# Mutating a minibinder against a CENP-V/GFA domain-containing protein

The target is a CENP-V/GFA domain-containing protein from Alphaproteobacteria.

Target sequence: MLTGSCLCGGVAYEVDAEPAPFVHCHCQTCRKTHGSAFSSVMPVPRAAFRWVRGDELLAAFESSPGKFRRFCTRCGSHIIAERIAQPNVLLRMGCLDTPVAGPARAHIWRSDAASWYDPKEDATPELPEAAASPPPAR

Starting minibinder: QKLTKKEEMIEYFEELYEEAKNKGKNKLAEFIFYKMIFFDESDNSDEELEELFEEFIEKIKSQ

A model of the two together, with the target as the first chain:
């Protein structure tokens, strides 16, 4: 069972399936909708996916014909992308509350990658940091 | 309802994926799985994807 939620906690979902292999997508839409170098994407069976909270907070952006990107209208978190006619939904893995083992299996859409991030050349140093934060209050 | 051309491409990859899995071709199945996500996630037009689709299909069938 996988569980996930948006930043404010108003939207939540459950997936009755084991974690699938996942990828990092560098396409322009992923970069712009997340404000990031890539989106981490896990496909899960539509039949196993259900919203458990926050139907009234969900909106969708149709980024191309038949492709819907669903987000929380209160906090802006992007949660899934889907094509209604397809048997999988694509989780935006940043919203997962369930730990999932890595690494990702591939980077995809590298031709669209940001000019400021190349995973092959990432030698960015780690700096000392605080302990892991607790989940956001809901 | 009529599927988009991209949705038809994704369904064809799904068929090949299941076929590769059923034959125990695990590395081929994994390659096809990534191509399914590649096409499903994309907002590129069907025309932009058509050449890539043909290239990937040829690679899959050569294995």
């Amino acid at each position: 069972m996988l569980t996930g939620s948006c930043l404010c906690g108003g939207v939540a979902y459950e997936v009755d399936a084991e974690p699938a292999p996942f990828v990092h997508c560098h396409c322009q839409t992923c970069r712009k909708t997340h404000g990031s170098a890539f989106s981490s994407v896990m496909p899960v069976p539509r039949a196993a996916f259900r919203w458990v909270r926050g139907d009234e907070l969900l909106a969708a952006f149709e980024s191309s014909p038949g492709k819907f990107r669903r987000f929380c209208t209160r906090c802006g978190s992007h949660i899934i992308a889907e094509r209604i006619a397809q048997p999988n939904v694509l989780l935006r893995m940043g919203c997962l509350d369930t730990p999932v083992a890595g690494p990702a299996r591939a980077h995809i859409w590298r031709s669209d990658a940001a000019s400021w991030y190349d995973p092959k050349e990432d030698a960015t140093p780690e700096l000392p940091e605080a302990a892991a934060s607790p989940p956001p209050a809901r | 309802q009529k599927l988009t051309k991209k949705e038809e491409m994704i369904e064809y990859f799904e068929e090949l994926y299941e076929e590769a899995k059923n034959k125990g071709k695990n590395k081929l199945a994994e390659f096809i799985f990534y191509k399914m996500i590649f096409f499903d996630e994309s907002d590129n037009s069907d025309e932009e994807l058509e050449e890539l689709f043909e290239e990937f299909i040829e690679k899959i069938k050569s294995q």

Nothing here is measured in a lab: every structure and every effect on binding is a model's prediction.

## Round 1: Met36Thr

With Met36Thr, predicted binding holds steady. Met36, in the binder's second helix, only grazes the target's Asn88, and threonine makes no lasting contact. There seems to be little to lose here, and the starting design remains the running best.

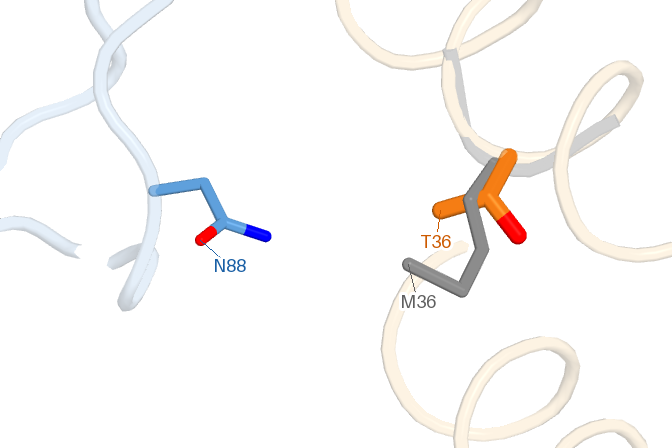
Met36Thr near the target's Asn88, with the old side chain gray, the new one orange and target residues blue. In every panel, a dashed line is a polar contact in that particular model; the discussion ignores those that don't recur across predictions.

## Round 2: Glu7Arg

Our calculations indicate that Glu7Arg is neutral toward complex formation. In the first helix, Glu7 forms a salt bridge with the target's Arg83 and rests against Gln86. Arginine gives these up and leans on the target's Ala85, while the binder's Tyr34 picks up target Pro21. The new packing may offset the lost charge pair. Glu7 stays.

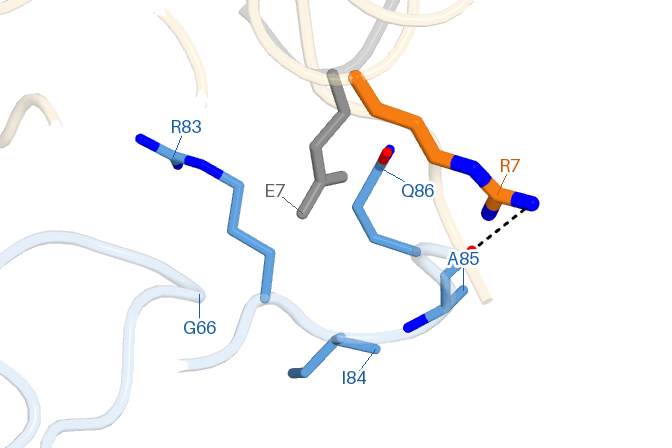
Glu7Arg with the target's Arg83, Ala85 and Gln86.

## Round 3: Phe38Lys

Phe38Lys is expected to make a tighter binder than the running best. Both residues, in the second helix, pack against the target's Ile108 and Trp109 and make a backbone hydrogen bond to Trp109. Lysine's long carbon chain can stand in for a ring, but the unchanged contacts do not explain the gain. Lys38 is carried forward.

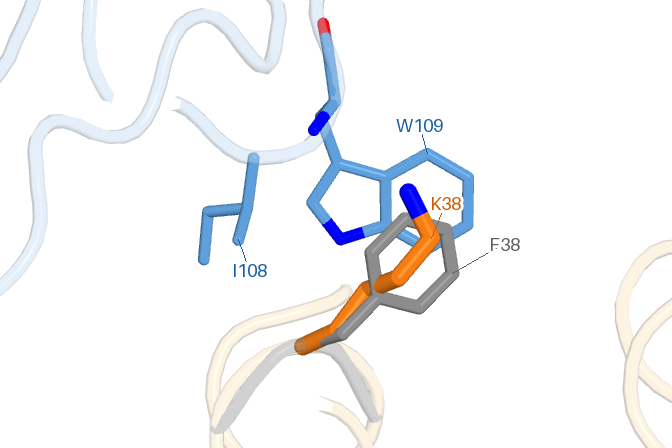
Phe38Lys beside the target's Ile108 and Trp109.

## Round 4: Leu52Asn

Leu52Asn is predicted to be detrimental to binding. From the third helix, Leu52 lies against the target's Trp109, a contact asparagine does not maintain. A small polar amide is probably poor cover for that broad aromatic ring, so leucine stays.

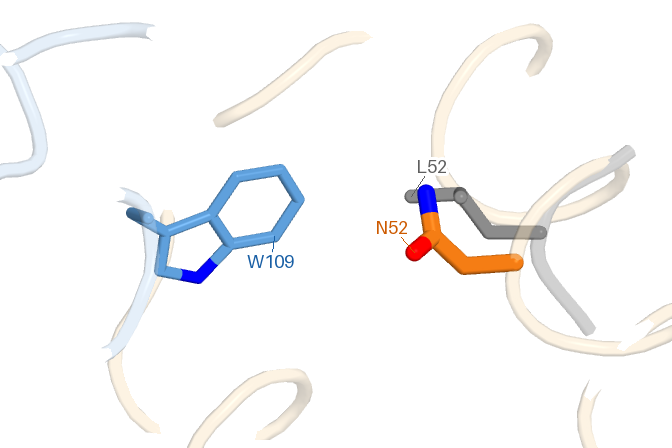
Leu52Asn next to the target's Trp109.

## Round 5: Ile37Met/Asp43Asn

The Ile37Met/Asp43Asn variant shows sharply reduced binding in the model, which can no longer place it reliably on the target. Ile37, in the second helix, normally sits against the target's Pro43. The binder's Asp43, in the following loop, hydrogen-bonds to target Thr29, Ser63 and Ser64 and forms a salt bridge with Arg69. Asparagine lacks the charge for that bridge, a plausible cause, though this round cannot separate the mutations. Neither is kept.

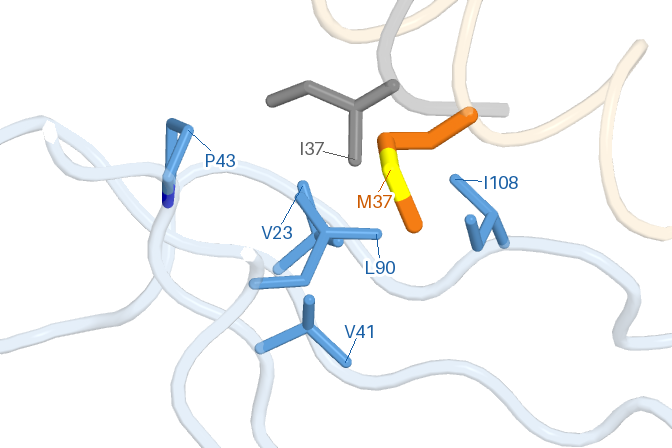
The Ile37Met half of the pair, with the target's Val23, Val41, Pro43 and Leu90.

## Round 6: Ile37Gln

With Ile37Gln, predicted binding weakens severely, and no dependable bound structure emerges. Isoleucine meets the target's Pro43 in a largely hydrophobic patch, where glutamine's amide would probably lack hydrogen-bond partners. Ile37 stays.

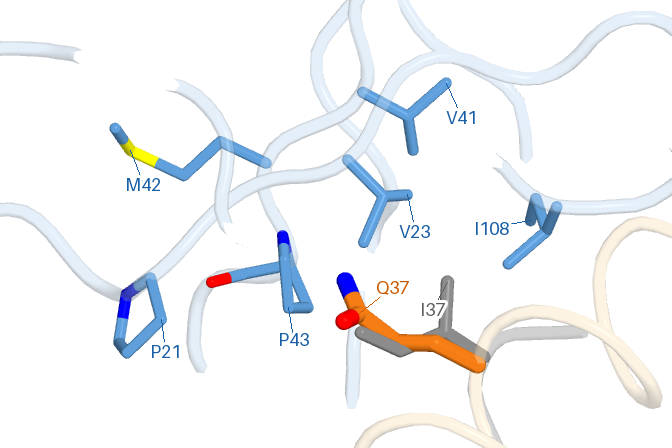
Ile37Gln laid onto the earlier design's pose, near the target's Val23, Val41 and Pro43.

## Round 7: Lys38Ser

Our calculations indicate that Lys38Ser disfavors complex formation. Serine still touches the target's Ile108 and Trp109 and preserves the backbone hydrogen bond, so the contacts offer no clear reason. Lysine's mix of length and charge may matter, and it is retained.

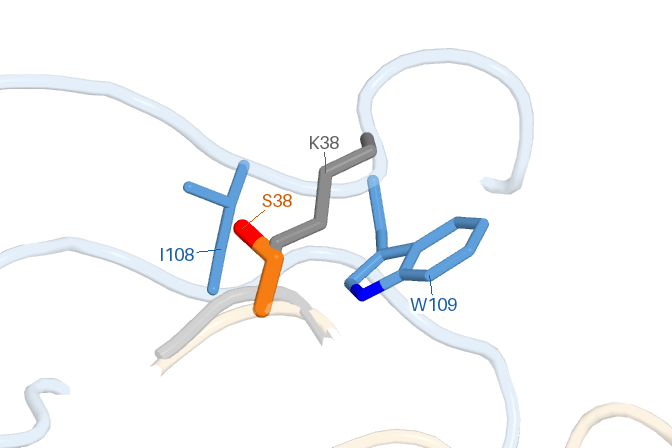
Lys38Ser beside the target's Ile108 and Trp109.

## Round 8: Glu41Phe

Glu41Phe is expected to leave the binder far looser than the running best, with its position on the target uncertain. At the end of the second helix, Glu41 nestles against the target's Cys25, Cys30 and Leu90, forms salt bridges with Arg69 and Arg92, and makes a backbone hydrogen bond to Arg69. Phenylalanine presumably adds bulk while leaving those arginines without their partner. It is dropped.

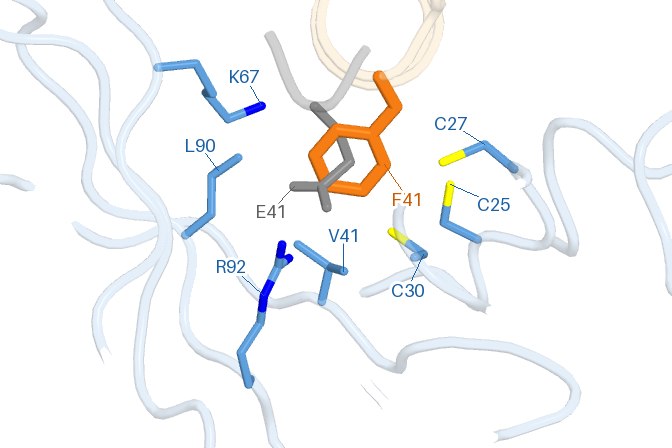
Glu41Phe among the target's Cys25, Cys30, Leu90 and Arg92.

## Round 9: Lys6Thr

Lys6Thr is predicted to be beneficial for binding. Lys6, in the first helix, holds a positive charge close to the target's positive Arg83. Neutral threonine only brushes that arginine, so the gain probably comes from relieving repulsion. Thr6 joins Lys38 in the running best.

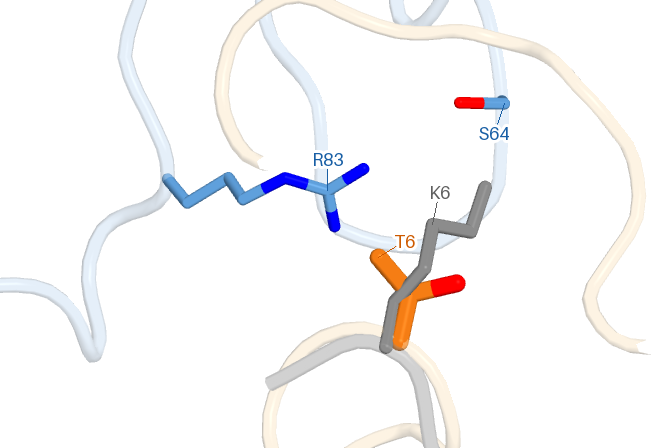
Lys6Thr near the target's Ser64 and Arg83.

## Round 10: Phe33Leu/Lys38Arg

The Phe33Leu/Lys38Arg variant shows reduced predicted binding. In the second helix, leucine loses Phe33's contact with the target's Pro43. Arg38 keeps the packing and backbone hydrogen bond to target Trp109 but slips off Ile108. Either loss of packing could be responsible, and both mutations are set aside.

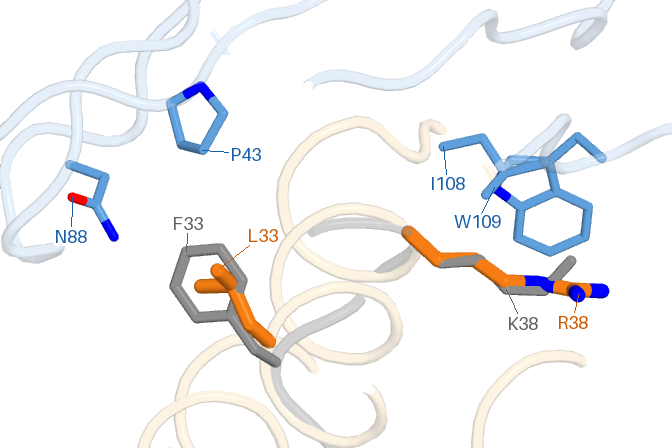
Phe33Leu/Lys38Arg with the target's Pro43, Ile108 and Trp109.

## Round 11: Tyr34Asp/Ile37Met

With Tyr34Asp/Ile37Met, modelled binding weakens. Tyr34, in the second helix, lies against the target's Val23 and Arg105, and aspartate trades that packing for a salt bridge to Arg105. Met37 reaches beyond target Pro43 to Val23, Val41 and Leu90. Elsewhere, the binder's Glu30 and Phe33 gain packing, but its Glu7 and Asp40 lose salt bridges to target Arg83 and Lys67, respectively.

The cost cannot be assigned to either mutation, and neither is kept. Still, Met37 is compatible with a bound structure here, which casts suspicion on Asp43Asn in round 5.

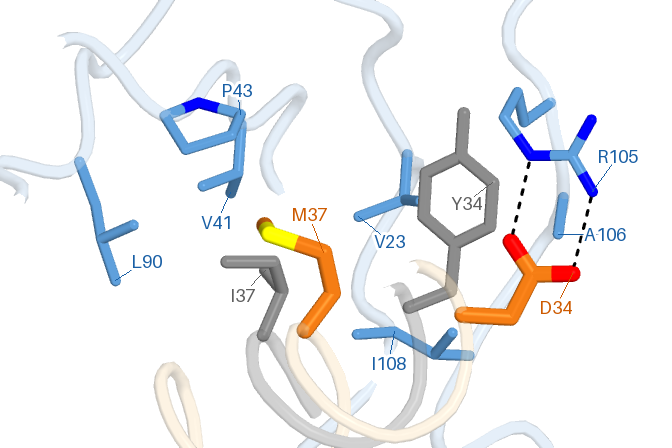
Tyr34Asp/Ile37Met with the target's Val23, Val41, Pro43, Leu90 and Arg105.

## Round 12: Glu41Ile

Our calculations indicate that Glu41Ile strongly disfavors complex formation, yielding no trustworthy binding mode. In the running best, Glu41 pairs with the target's Lys67 as well as Arg69 and Arg92. Isoleucine is smaller than phenylalanine yet also fares badly, which points to the missing charge more than to bulk. Glu41 stays.

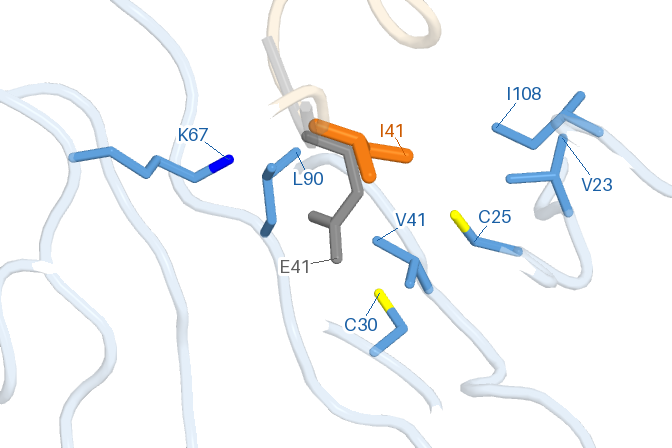
Glu41Ile among the target's Cys25, Cys30, Lys67 and Leu90.

## Round 13: Glu14Ala/Phe33Tyr

Glu14Ala/Phe33Tyr is predicted to bind more tightly than the running best. In the first helix, alanine gives up Glu14's faint contact with the target's Pro87. Tyr33 keeps the packing on target Pro43, adds Pro21, and hydrogen-bonds to the Pro21 backbone, as its new hydroxyl allows. The binder's Thr6 also settles against target Arg83, and its Glu11 gains a hydrogen bond to Gln86. The tyrosine is a tempting explanation, but neither mutation is tested alone. Both are carried forward.

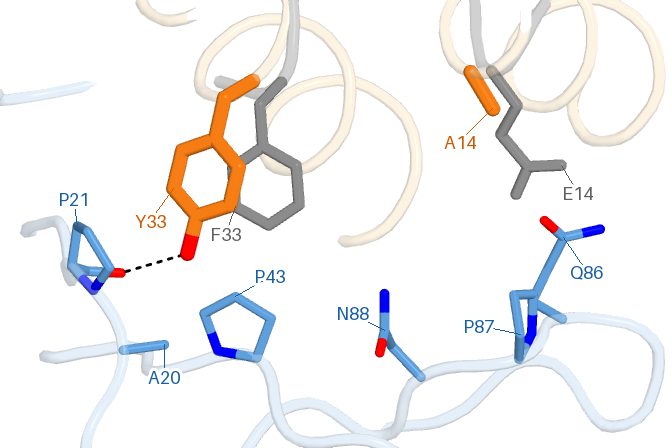
Glu14Ala/Phe33Tyr with the target's Pro21, Pro43 and Pro87.

## Round 14: Glu41Phe/Asp43Trp

Glu41Phe/Asp43Trp is expected to be very detrimental to binding, and the model finds no convincing placement for it. Large aromatics replace the acids that engage the target's Arg69 and Arg92 and its Thr29, Ser63 and Ser64. Glu41Phe has a similar effect alone, so this says little about Trp43. Both acids stay.

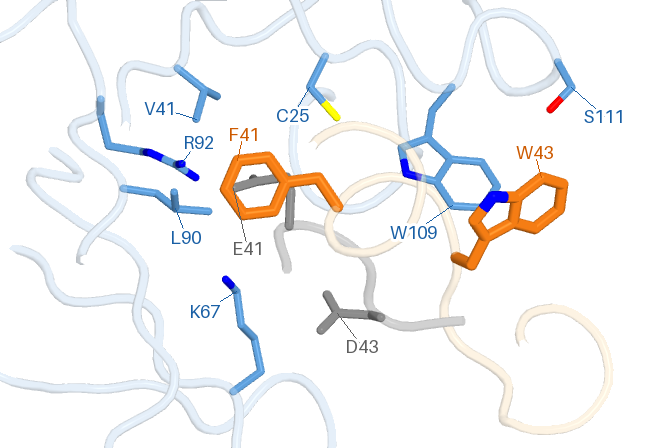
Glu41Phe/Asp43Trp laid onto the earlier design's pose, near the target's Cys25, Lys67, Arg92 and Trp109.

## Round 15: Glu7Asp

The Glu7Asp variant shows improved predicted binding. The shorter acid keeps the salt bridge to the target's Arg83, packs against Ala85, and hydrogen-bonds to Gln86 where glutamate only rested on it.

Other binder residues adjust: Ile10 gains packing on target Gln86, while Glu11 loses its hydrogen bond there. Asp40 swaps its salt bridge to target Arg83 for packing, and Ser42 loses a backbone hydrogen bond to that arginine. Since round 2 shows that reversing the charge is tolerated, the benefit may come from a better fit. Asp7 enters the running best.

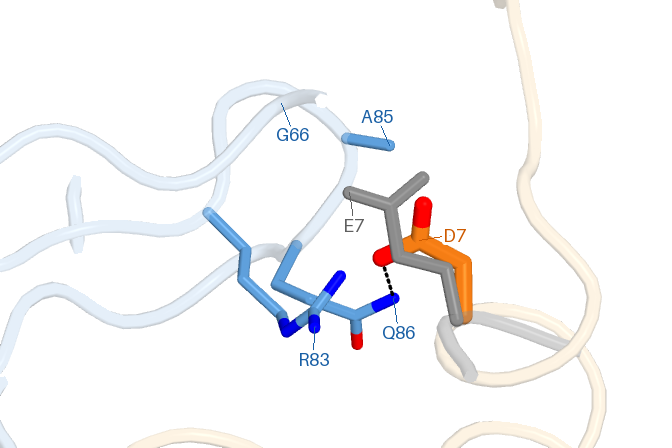
Glu7Asp with the target's Arg83, Ala85 and Gln86.

## Round 16: Asp43Ile

With Asp43Ile, predicted binding weakens dramatically. Isoleucine abandons the hydrogen bonds to the target's Thr29, Ser63 and Ser64 and the salt bridge to Arg69, leaning on Trp109 instead. The binder's Thr4 gains a contact with target Pro65, but nonpolar packing apparently cannot replace that polar network. Asp43 stays.

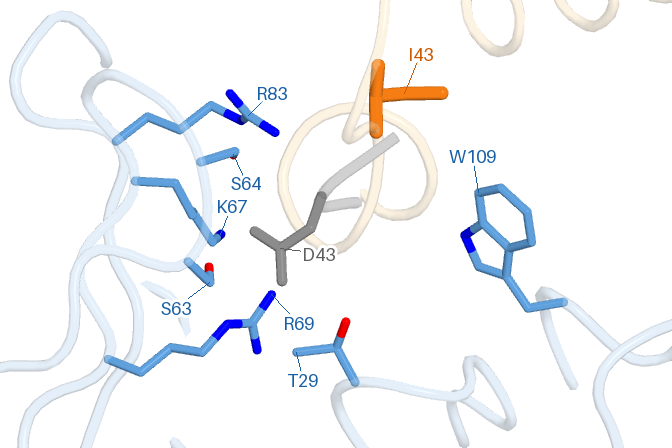
Asp43Ile with the target's Thr29, Ser63, Ser64, Arg69 and Trp109.

## The final design

The best design overall comes from round 15 and carries Lys6Thr/Glu7Asp/Glu14Ala/Phe33Tyr/Phe38Lys. It is predicted to bind far better than the start, with a confidently modelled interface.

Final sequence: QKLTKTDEMIEYFAELYEEAKNKGKNKLAEFIYYKMIKFDESDNSDEELEELFEEFIEKIKSQ

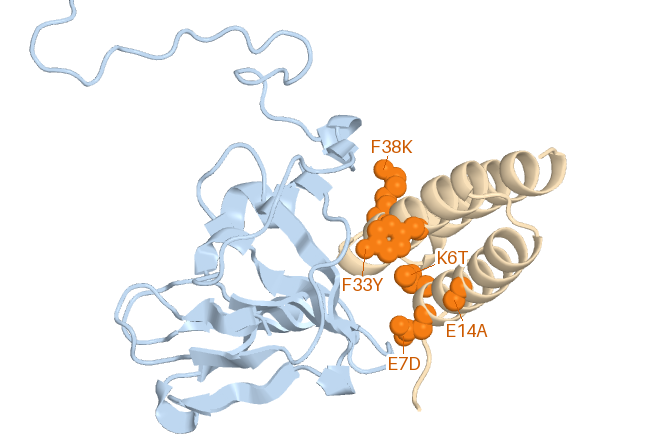
The final complex, with the target pale blue, the binder pale orange and side chains that differ from the start as orange spheres.

## What this target wants from a binder

Above all, the predictions favor keeping the binder's acidic core: Glu41 against the target's Arg69 and Arg92, and Asp43 against Thr29, Ser63, Ser64 and Arg69. Every variant that removes either acid fares far worse. The binder's Asp40, never mutated, adds a salt bridge to target Lys67.

Around that core, they favor nonpolar packing, with Ile37 on the target's Val23 and Pro43 and Leu52 joining Leu49 on target Trp109. Polar amides at 37 and 52 are best avoided. Aromatics appear to suit binder positions 33 and 34, with Tyr33 also bonding to the target's Pro21 backbone, although that evidence comes from paired mutations. At 38, lysine is preferred to phenylalanine or serine, for reasons the contacts leave open.

Near the target's Arg83, the predictions favor neutral threonine over lysine at binder position 6, and a short acid at 7 that can also hydrogen-bond to target Gln86.